# A nanobody at the β-sheet of LSm5

The target is U6 snRNA-associated Sm-like protein LSm5, a subunit of the ring-shaped LSm complexes that bind RNA. The site considered here consists mostly of β-strands and neighboring loops, and mixes nonpolar, polar and charged side chains.

Target sequence: ELVDKCIGSRIHIVMKSDKEIVGTLLGFDDFVNMVLEDVTEFEITPEGRRITKLDQILLNGNNITMLVPGGEGP

The binder is a 122-residue nanobody that starts as: EVQLVESGGGLVQPGRSLTLSCAASGFTLSDSVMGWYRQAPGKQRELVALIFYGLTNYADSVKGRFTISRDNAKNSIYLQMNSLRPEDTALYYCAKLSKFEGFATVADVDYWGQGTQVTVSS

Computed backbone of the complex, before any changes:
Amino acid sequence: ELVDKCIGSRIHIVMKSDKEIVGTLLGFDDFVNMVLEDVTEFEITPEGRRITKLDQILLNGNNITMLVPGGEGP
Amino acid sequence: EVQLVESGGGLVQPGRSLTLSCAASGFTLSDSVMGWYRQAPGKQRELVALIFYGLTNYADSVKGRFTISRDNAKNSIYLQMNSLRPEDTALYYCAKLSKFEGFATVADVDYWGQGTQVTVSS
């Protein structure tokens, strides 16, 4: 229900895999699977933070640890 | 062997409707991210609609006019296309997206069907 209020807005997603995703939420389902656009992926590597820009992604709800509305990222 | 077989394309007048079907074999459709893509002459292939469990998403150009659906018993997906316009003219492809662990981009298609032609013309 709280995710309903984030549709069309930027959202910050923390993944189980030490990756973080910031993007505009386009839709989701009851399992919190999501479609996002204008996505920035952040990953911490031994060489530092890696930033990857992606167009549109599908996100599996099973891999989400935390959702933060207003997604500026880490 | 994964196969995707589209059907239902044809020549129709503007404003009319068509339903496309995609029969899948070689995998369980209900656990997969499936989509409809289209390619107009001289254009790049573009996403039209996606379905994954309860999640659906549509290109802006087709929202409100097209509906993707799934029938798990028939291992098939469908695209209901209403209020067709000449700009919807394209070769329409059924697609199975890449492995879905964590996330996947909509450009990462593992398997394509052969395509079914939709022509919207007077």
């Amino acid at each position: 229900e709280l995710v309903d209020k984030c549709i069309g807005s930027r959202i910050h997603i923390v993944m189980k895999s030490d990756k973080e995703i910031v993007g505009t939420l386009l839709g989701f389902d009851d399992f919190v699977n999501m479609v996002l656009e204008d996505v920035t992926e952040f990953e911490i590597t031994p060489e530092g933070r890696r930033i990857t820009k992606l167009d549109q992604i599908l996100l599996n709800g099973n891999n989400i640890t935390m959702l933060v509305p207003g997604g500026e990222g880490p | 062997e994964v196969q995707l077989v589209e059907s239902g394309g044809g020549l129709v007048q503007p404003g009319r409707s068509l339903t496309l079907s995609c029969a899948a074999s070689g995998f369980t459709l209900s656990d997969s991210v499936m989509g409809w893509y289209r390619q107009a002459p001289g254009k790049q292939r573009e996403l039209v609609a996606l379905i994954f469990y309860g999640l659906t998403n549509y290109a802006d150009s087709v929202k409100g006019r097209f509906t993707i659906s799934r029938d798990n018993a028939k291992n098939s997906i469908y695209l209901q296309m209403n209020s067709l316009r000449p700009e919807d003219t394209a070769l329409y492809y059924c697609a199975k997206l890449s492995k879905f662990e964590g996330f996947a981009t909509v450009a990462d298609v593992d398997y394509w069907g052969q395509g079914t032609q939709v022509t919207v013309s007077s």

Every structure and every verdict on binding below comes from computation, and none from measurement. Residues are numbered sequentially along each chain, not by an antibody scheme. Each round mutates the reference, meaning the best design so far, and is judged against it. The first reference is the starting design, which cannot be placed on the target with confidence.

## The CDR2 and CDR3 loops

Round 1 assesses G54P+A104L, and the variant is predicted to bind less strongly than the reference. Proline restricts the backbone in CDR2 and leucine adds bulk in CDR3, but neither design has a reliable pose, so no contacts explain the result. Both mutations are dropped.

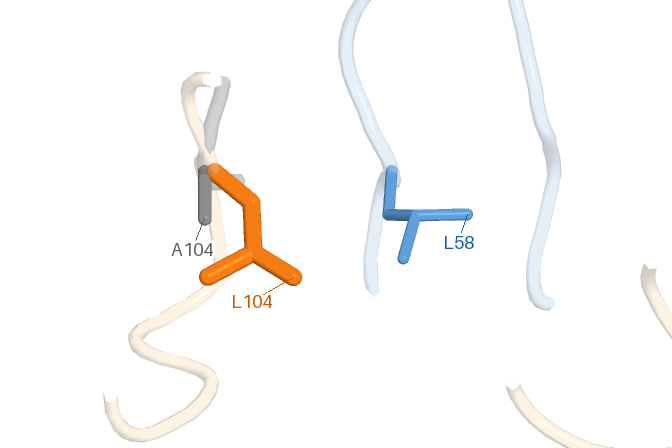
Binder mutation A104L beside target L58, with the old side chain gray, the new one orange and the target blue, as in all close-ups. Here and below, any dashes link polar atoms that lie close in one sampled model; some don't hold up in repeat predictions, and the text doesn't count them.

In round 2, the N57L+F103Y variant is expected to bind more tightly than the reference. A credible complex now appears. In CDR2, binder L57 rests against target Q56. In CDR3, binder Y103 lies against target I21, E41, L54, I57 and L59, and hydrogen-bonds to E41.

Tyrosine plausibly suits this patch because its ring covers nonpolar side chains while its hydroxyl can reach a carboxylate. The two mutations arrive together, so this round credits neither alone. Both enter the reference.

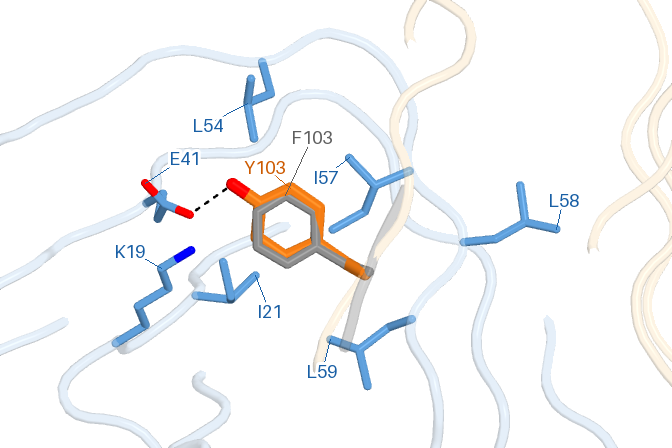
Binder mutation F103Y among target I21, E41, L54, I57 and L59.

Round 3 brings L57F+Y103R, which seems to leave predicted complex formation about unchanged. Binder F57 keeps the contact with target Q56 and extends to L26 and V35. Binder R103 forms a salt bridge with target E41 and still touches L59, but gives up the rest of tyrosine's packing and sits near the like charge of target K19. Elsewhere, the backbone of binder L55 gains a hydrogen bond to target D29, and binder V106 meets target Q56. Gains and losses may cancel, and the reference stands.

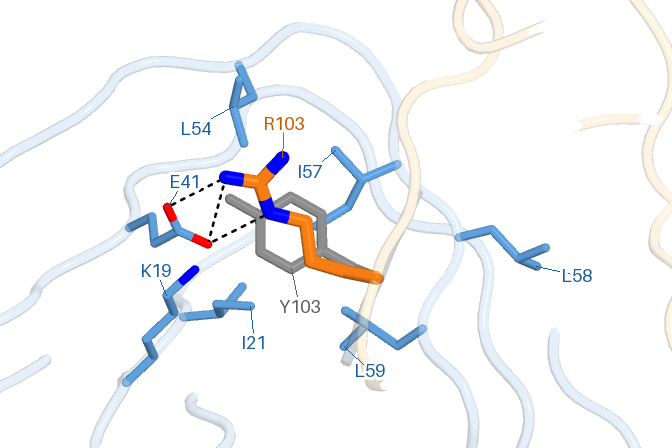
Binder mutation Y103R with target K19, E41 and L59.

Round 4 tests F52N+Y103F, and computed binding is weaker than for the reference. The variant has no dependable pose. In the reference, binder F52 in CDR2 leans on target N33 and N60, and asparagine would cover less of that surface. Phenylalanine at binder position 103 lacks the hydroxyl for bonding to target E41. Either loss could matter, and neither mutation is kept.

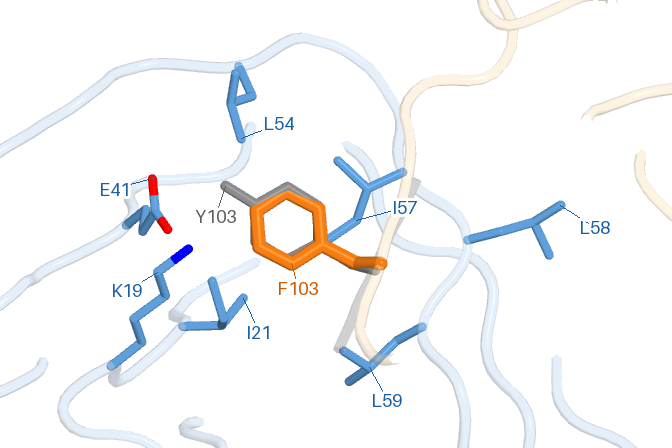
Binder mutation Y103F with target I21, E41, I57 and L59.

## CDR2 and the surface around target D29

In round 5, G54K+L55S is predicted to bind less tightly than the reference. Before the change, the backbone of binder G54 hydrogen-bonds to target D29, while binder L55 nestles against target F28, N33, M34 and V35. Afterwards the placement is uncertain. Serine is probably too small and polar for that patch of strands, although the lysine may share responsibility. The pair is set aside.

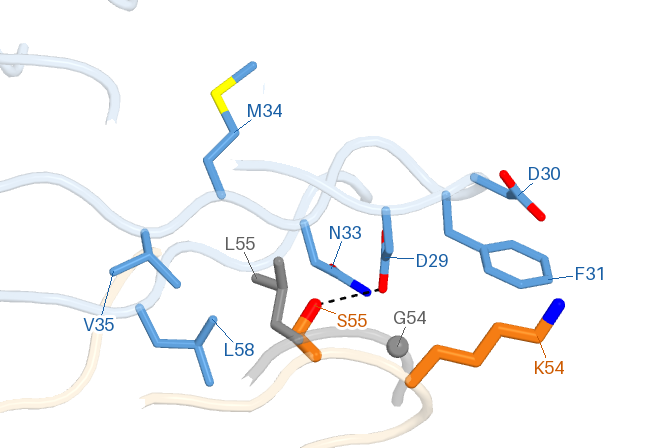
Binder mutations G54K+L55S near target D29, N33, M34 and V35.

Relative to the reference, G54H+L55I in round 6 appears to make little difference to modelled complex formation. Binder H54 preserves the backbone hydrogen bond to target D29 and also rests against that residue. Binder I55 touches target F28, N33 and V35, though no longer M34. An aliphatic side chain of leucine's size seems an adequate substitute in this pairing, but the reference does not change.

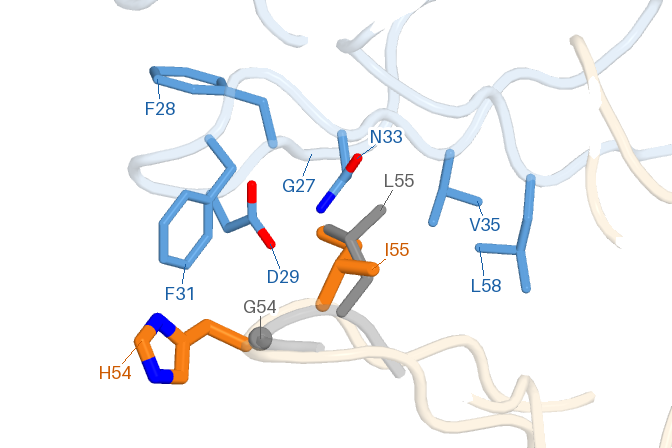
Binder mutations G54H+L55I near target F28, D29, N33 and V35.

Round 7 assesses Y53R, and the variant is computed to bind about as strongly as the reference. Binder Y53 only grazes target D29 and N33, whereas R53 lies against F31 in a target loop. Meanwhile, target L58 gains a contact with binder F100 and loses one with binder L50. This looks like an even exchange, and Y53 stays.

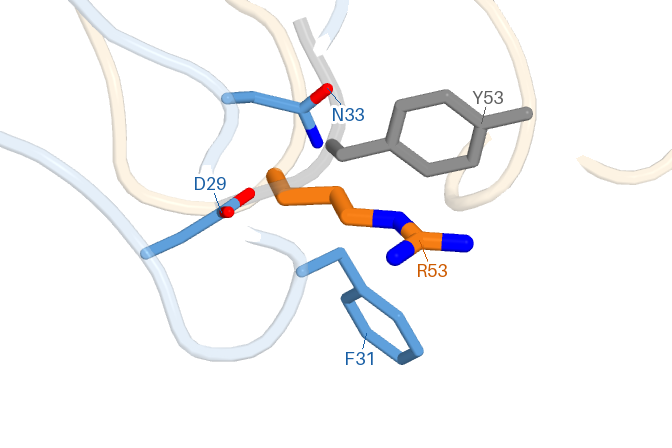
Binder mutation Y53R with target D29, F31 and N33.

In round 8, the G54Y variant is expected to hold the target less tightly than the reference. No trustworthy pose remains in which to look for the backbone bond to target D29. The ring might crowd the loop, but histidine is accepted alongside binder I55, so bulk alone is an incomplete explanation. Glycine is retained.

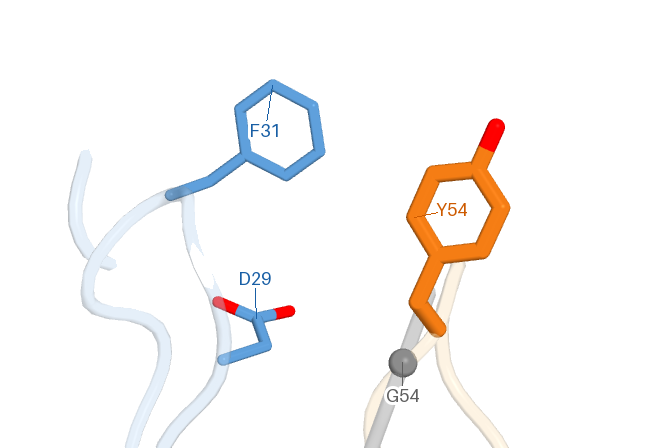
Binder mutation G54Y beside target D29 and F31.

Round 9 introduces L55F, which is predicted to disfavor complex formation relative to the reference. Leucine's fit against target F28, N33, M34 and V35 gives way to an unresolved arrangement. Phenylalanine is also hydrophobic, so shape is the likelier issue: a broad, flat ring may not fit where a branched aliphatic chain does. The reference keeps L55.

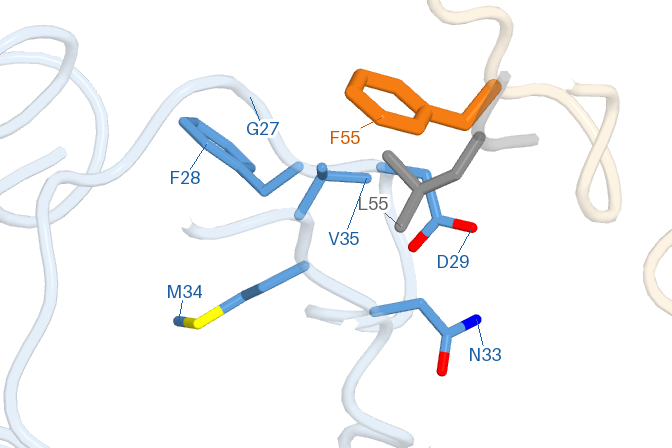
Binder mutation L55F with target F28, N33, M34 and V35.

Round 10 examines G54S, and modelled binding is weaker than for the reference. Even this small side chain leaves the complex poorly defined, and it is rejected. Glycine may allow a backbone shape that presents the hydrogen bond to target D29, at least next to binder L55. The contacts do not explain why serine fares worse than the histidine and isoleucine pair.

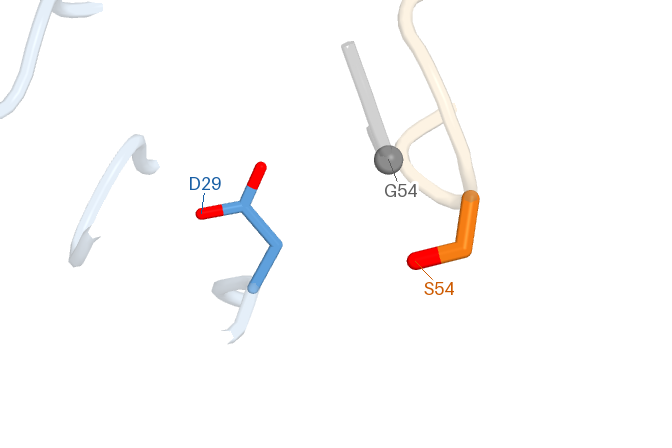
Binder mutation G54S beside target D29.

## Backbone contacts at target N60 and D29

In round 11, G102S is predicted to bind about as tightly as the reference. Glycine and serine at this CDR3 position both make a backbone-to-backbone hydrogen bond with target N60. That bond needs no particular side chain, which probably explains why a small addition is tolerated. The reference retains G102.

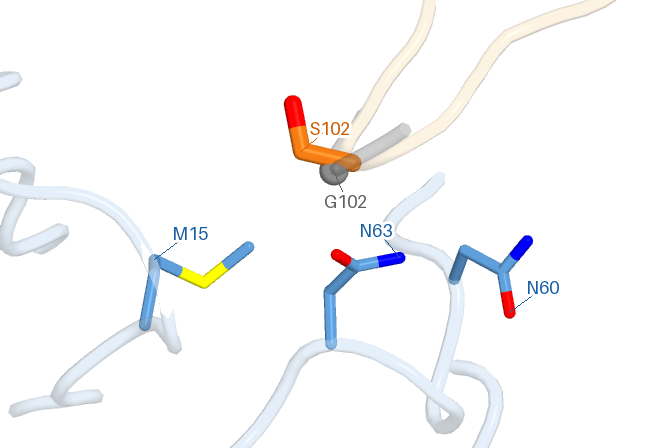
Binder mutation G102S near target M15, N60 and N63.

Against the reference, G54E+L55I in round 12 seems neutral for computed complex formation. Binder E54 keeps the backbone bond to target D29 and touches that residue, despite bringing negative charge near target D29 and D30. Binder I55 contacts target F28, D29, N33 and V35, and leucine's contact with M34 is again absent.

Both tolerated replacements of binder G54 come with L55I. Isoleucine may help the loop accommodate them, though no single mutation tests that idea. The pair is not carried forward.

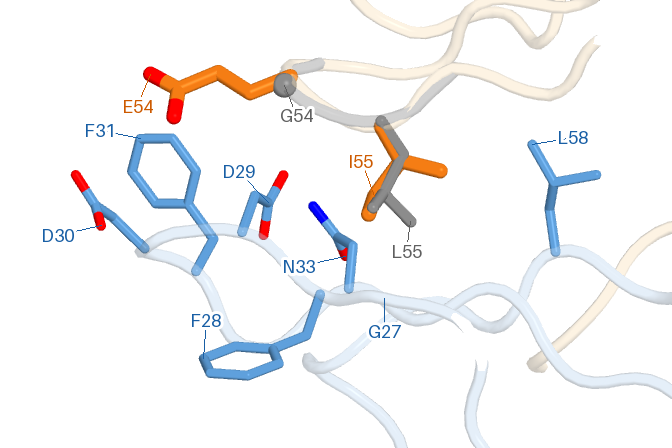
Binder mutations G54E+L55I near target F28, D29, D30 and N33.

## Along target residues 54 to 60

Round 13 assesses K99L+T105W, and the variant is predicted to bind far more strongly than the reference. Both mutations lie in CDR3. Binder T105 touches only target L54, whereas W105 spans target L54 and I57 and hydrogen-bonds to target D55. Binder K99 has no lasting target contact, and L99 merely brushes target N60. Nearby, binder E101 gains a salt bridge with target K19, and binder V106 settles against target Q56 with a hydrogen bond between their backbones.

Tryptophan offers a wide nonpolar face and a ring NH, which may help seat the loop along the strand. Removing the lysine could also reshape the loop, so the gain belongs to the pair. This variant becomes the reference.

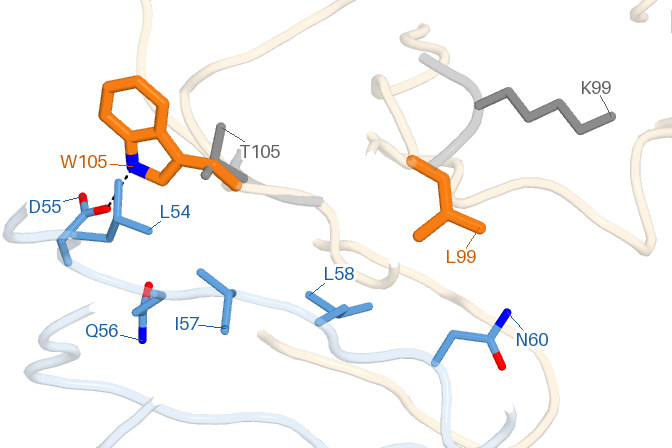
Binder mutations K99L+T105W with target L54, D55, Q56, I57 and N60.

In round 14, the L55D variant is expected to bind far less tightly than the reference. Back in CDR2, binder L55 is by now in contact with target F28, D29, N33, M34 and V35, and with aspartate no convincing pose is found. A carboxylate would be costly to bury there and could be repelled by target D29. Leucine stays.

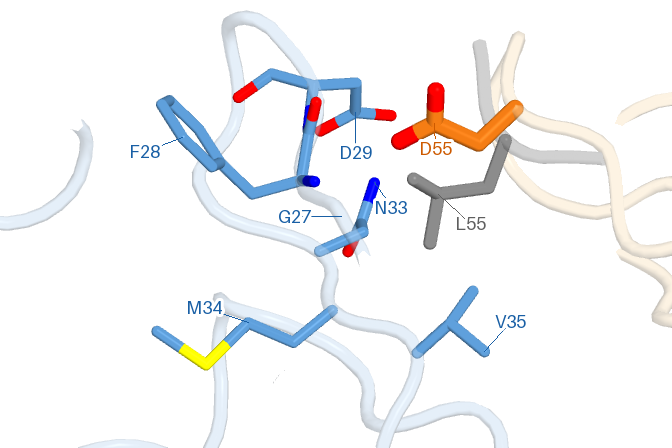
Binder mutation L55D, laid onto the earlier design's pose, with target F28, D29, N33, M34 and V35.

Round 15 brings L50K+L99I, which is predicted to strongly disfavor complex formation relative to the reference. Binder L50 in CDR2 contacts target L58 in the earlier reference from round 2, while binder L99 only skims target N60. The variant cannot be placed reliably. A charged lysine beside a target leucine is a plausible cause, but β-branched isoleucine could also disturb CDR3. Both mutations are discarded.

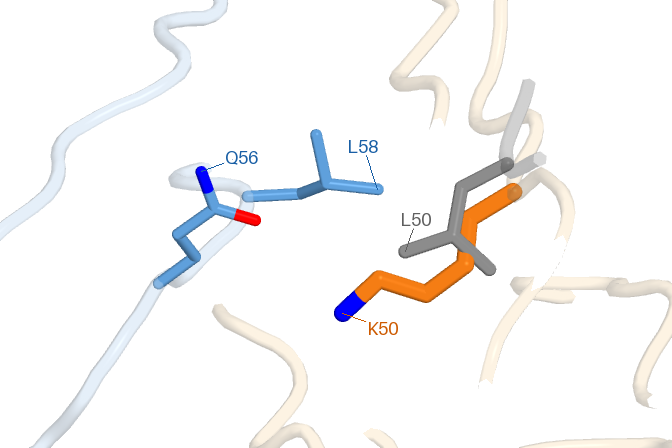
Binder mutation L50K near target Q56 and L58.

Round 16 tests Y103R alone, and computed binding is stronger than for the reference. The hydrogen bond to target E41 becomes a salt bridge. Binder R103 still lies against target I57 and L59, but loses tyrosine's contacts with target I21 and L54. It also approaches the positive charge of target K19, whose salt bridge with binder E101 disappears.

The pairing with E41 apparently outweighs these costs here. The same mutation gives no net gain in round 3, where it accompanies L57F and lacks K99L+T105W, so its value may depend on its surroundings. R103 enters the reference.

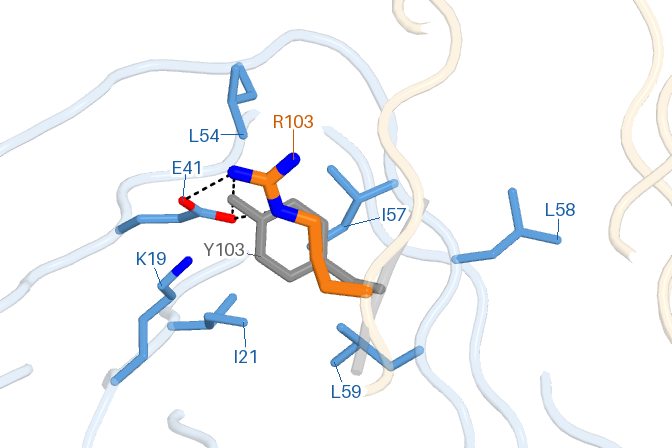
Binder mutation Y103R among target K19, I21, E41, L54, I57 and L59.

## The interface as a whole

The best design overall carries N57L+K99L+F103R+T105W relative to the start. It has a confidently modelled interface and is predicted to bind far more strongly than the starting design.

Final sequence: EVQLVESGGGLVQPGRSLTLSCAASGFTLSDSVMGWYRQAPGKQRELVALIFYGLTLYADSVKGRFTISRDNAKNSIYLQMNSLRPEDTALYYCAKLSLFEGRAWVADVDYWGQGTQVTVSS

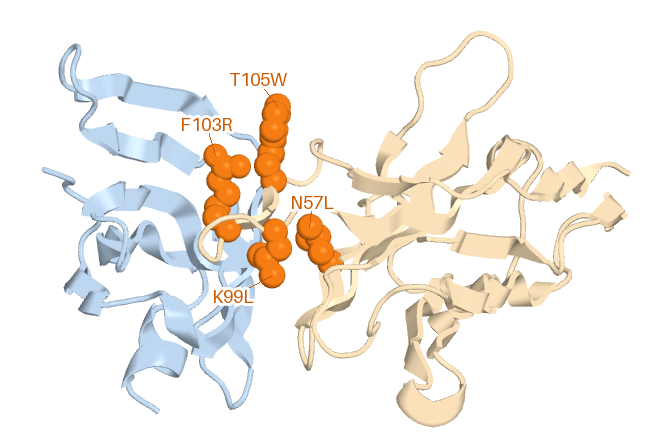
The whole final complex, with the target pale blue, the binder pale orange and the side chains that differ from the start as orange spheres.

The predictions favor a CDR3 that runs along the target's strand, with backbone hydrogen bonds from binder G102, A104 and V106 to target N60, L58 and Q56, respectively. Binder position 103 does best with a side chain that both packs and engages target E41: tyrosine serves, and arginine is preferred in the final setting. Tryptophan at 105, covering target L54 and I57, is favored together with leucine at 99.

In CDR2, the predictions favor a branched aliphatic residue at 55 against target F28, N33 and V35. Glycine is the safest choice at 54, whose backbone bonds to target D29, although histidine and glutamate are tolerated beside binder I55. Binder F52 and a hydrophobic residue at 57 supply further packing, while position 53 accepts arginine, much as 102 in CDR3 accepts serine.

The predictions argue against aspartate or phenylalanine at binder position 55, and against serine or tyrosine at 54 next to L55. They also disfavor G54P+A104L, F52N+Y103F, G54K+L55S and L50K+L99I, though in each of these the evidence applies only to the pair.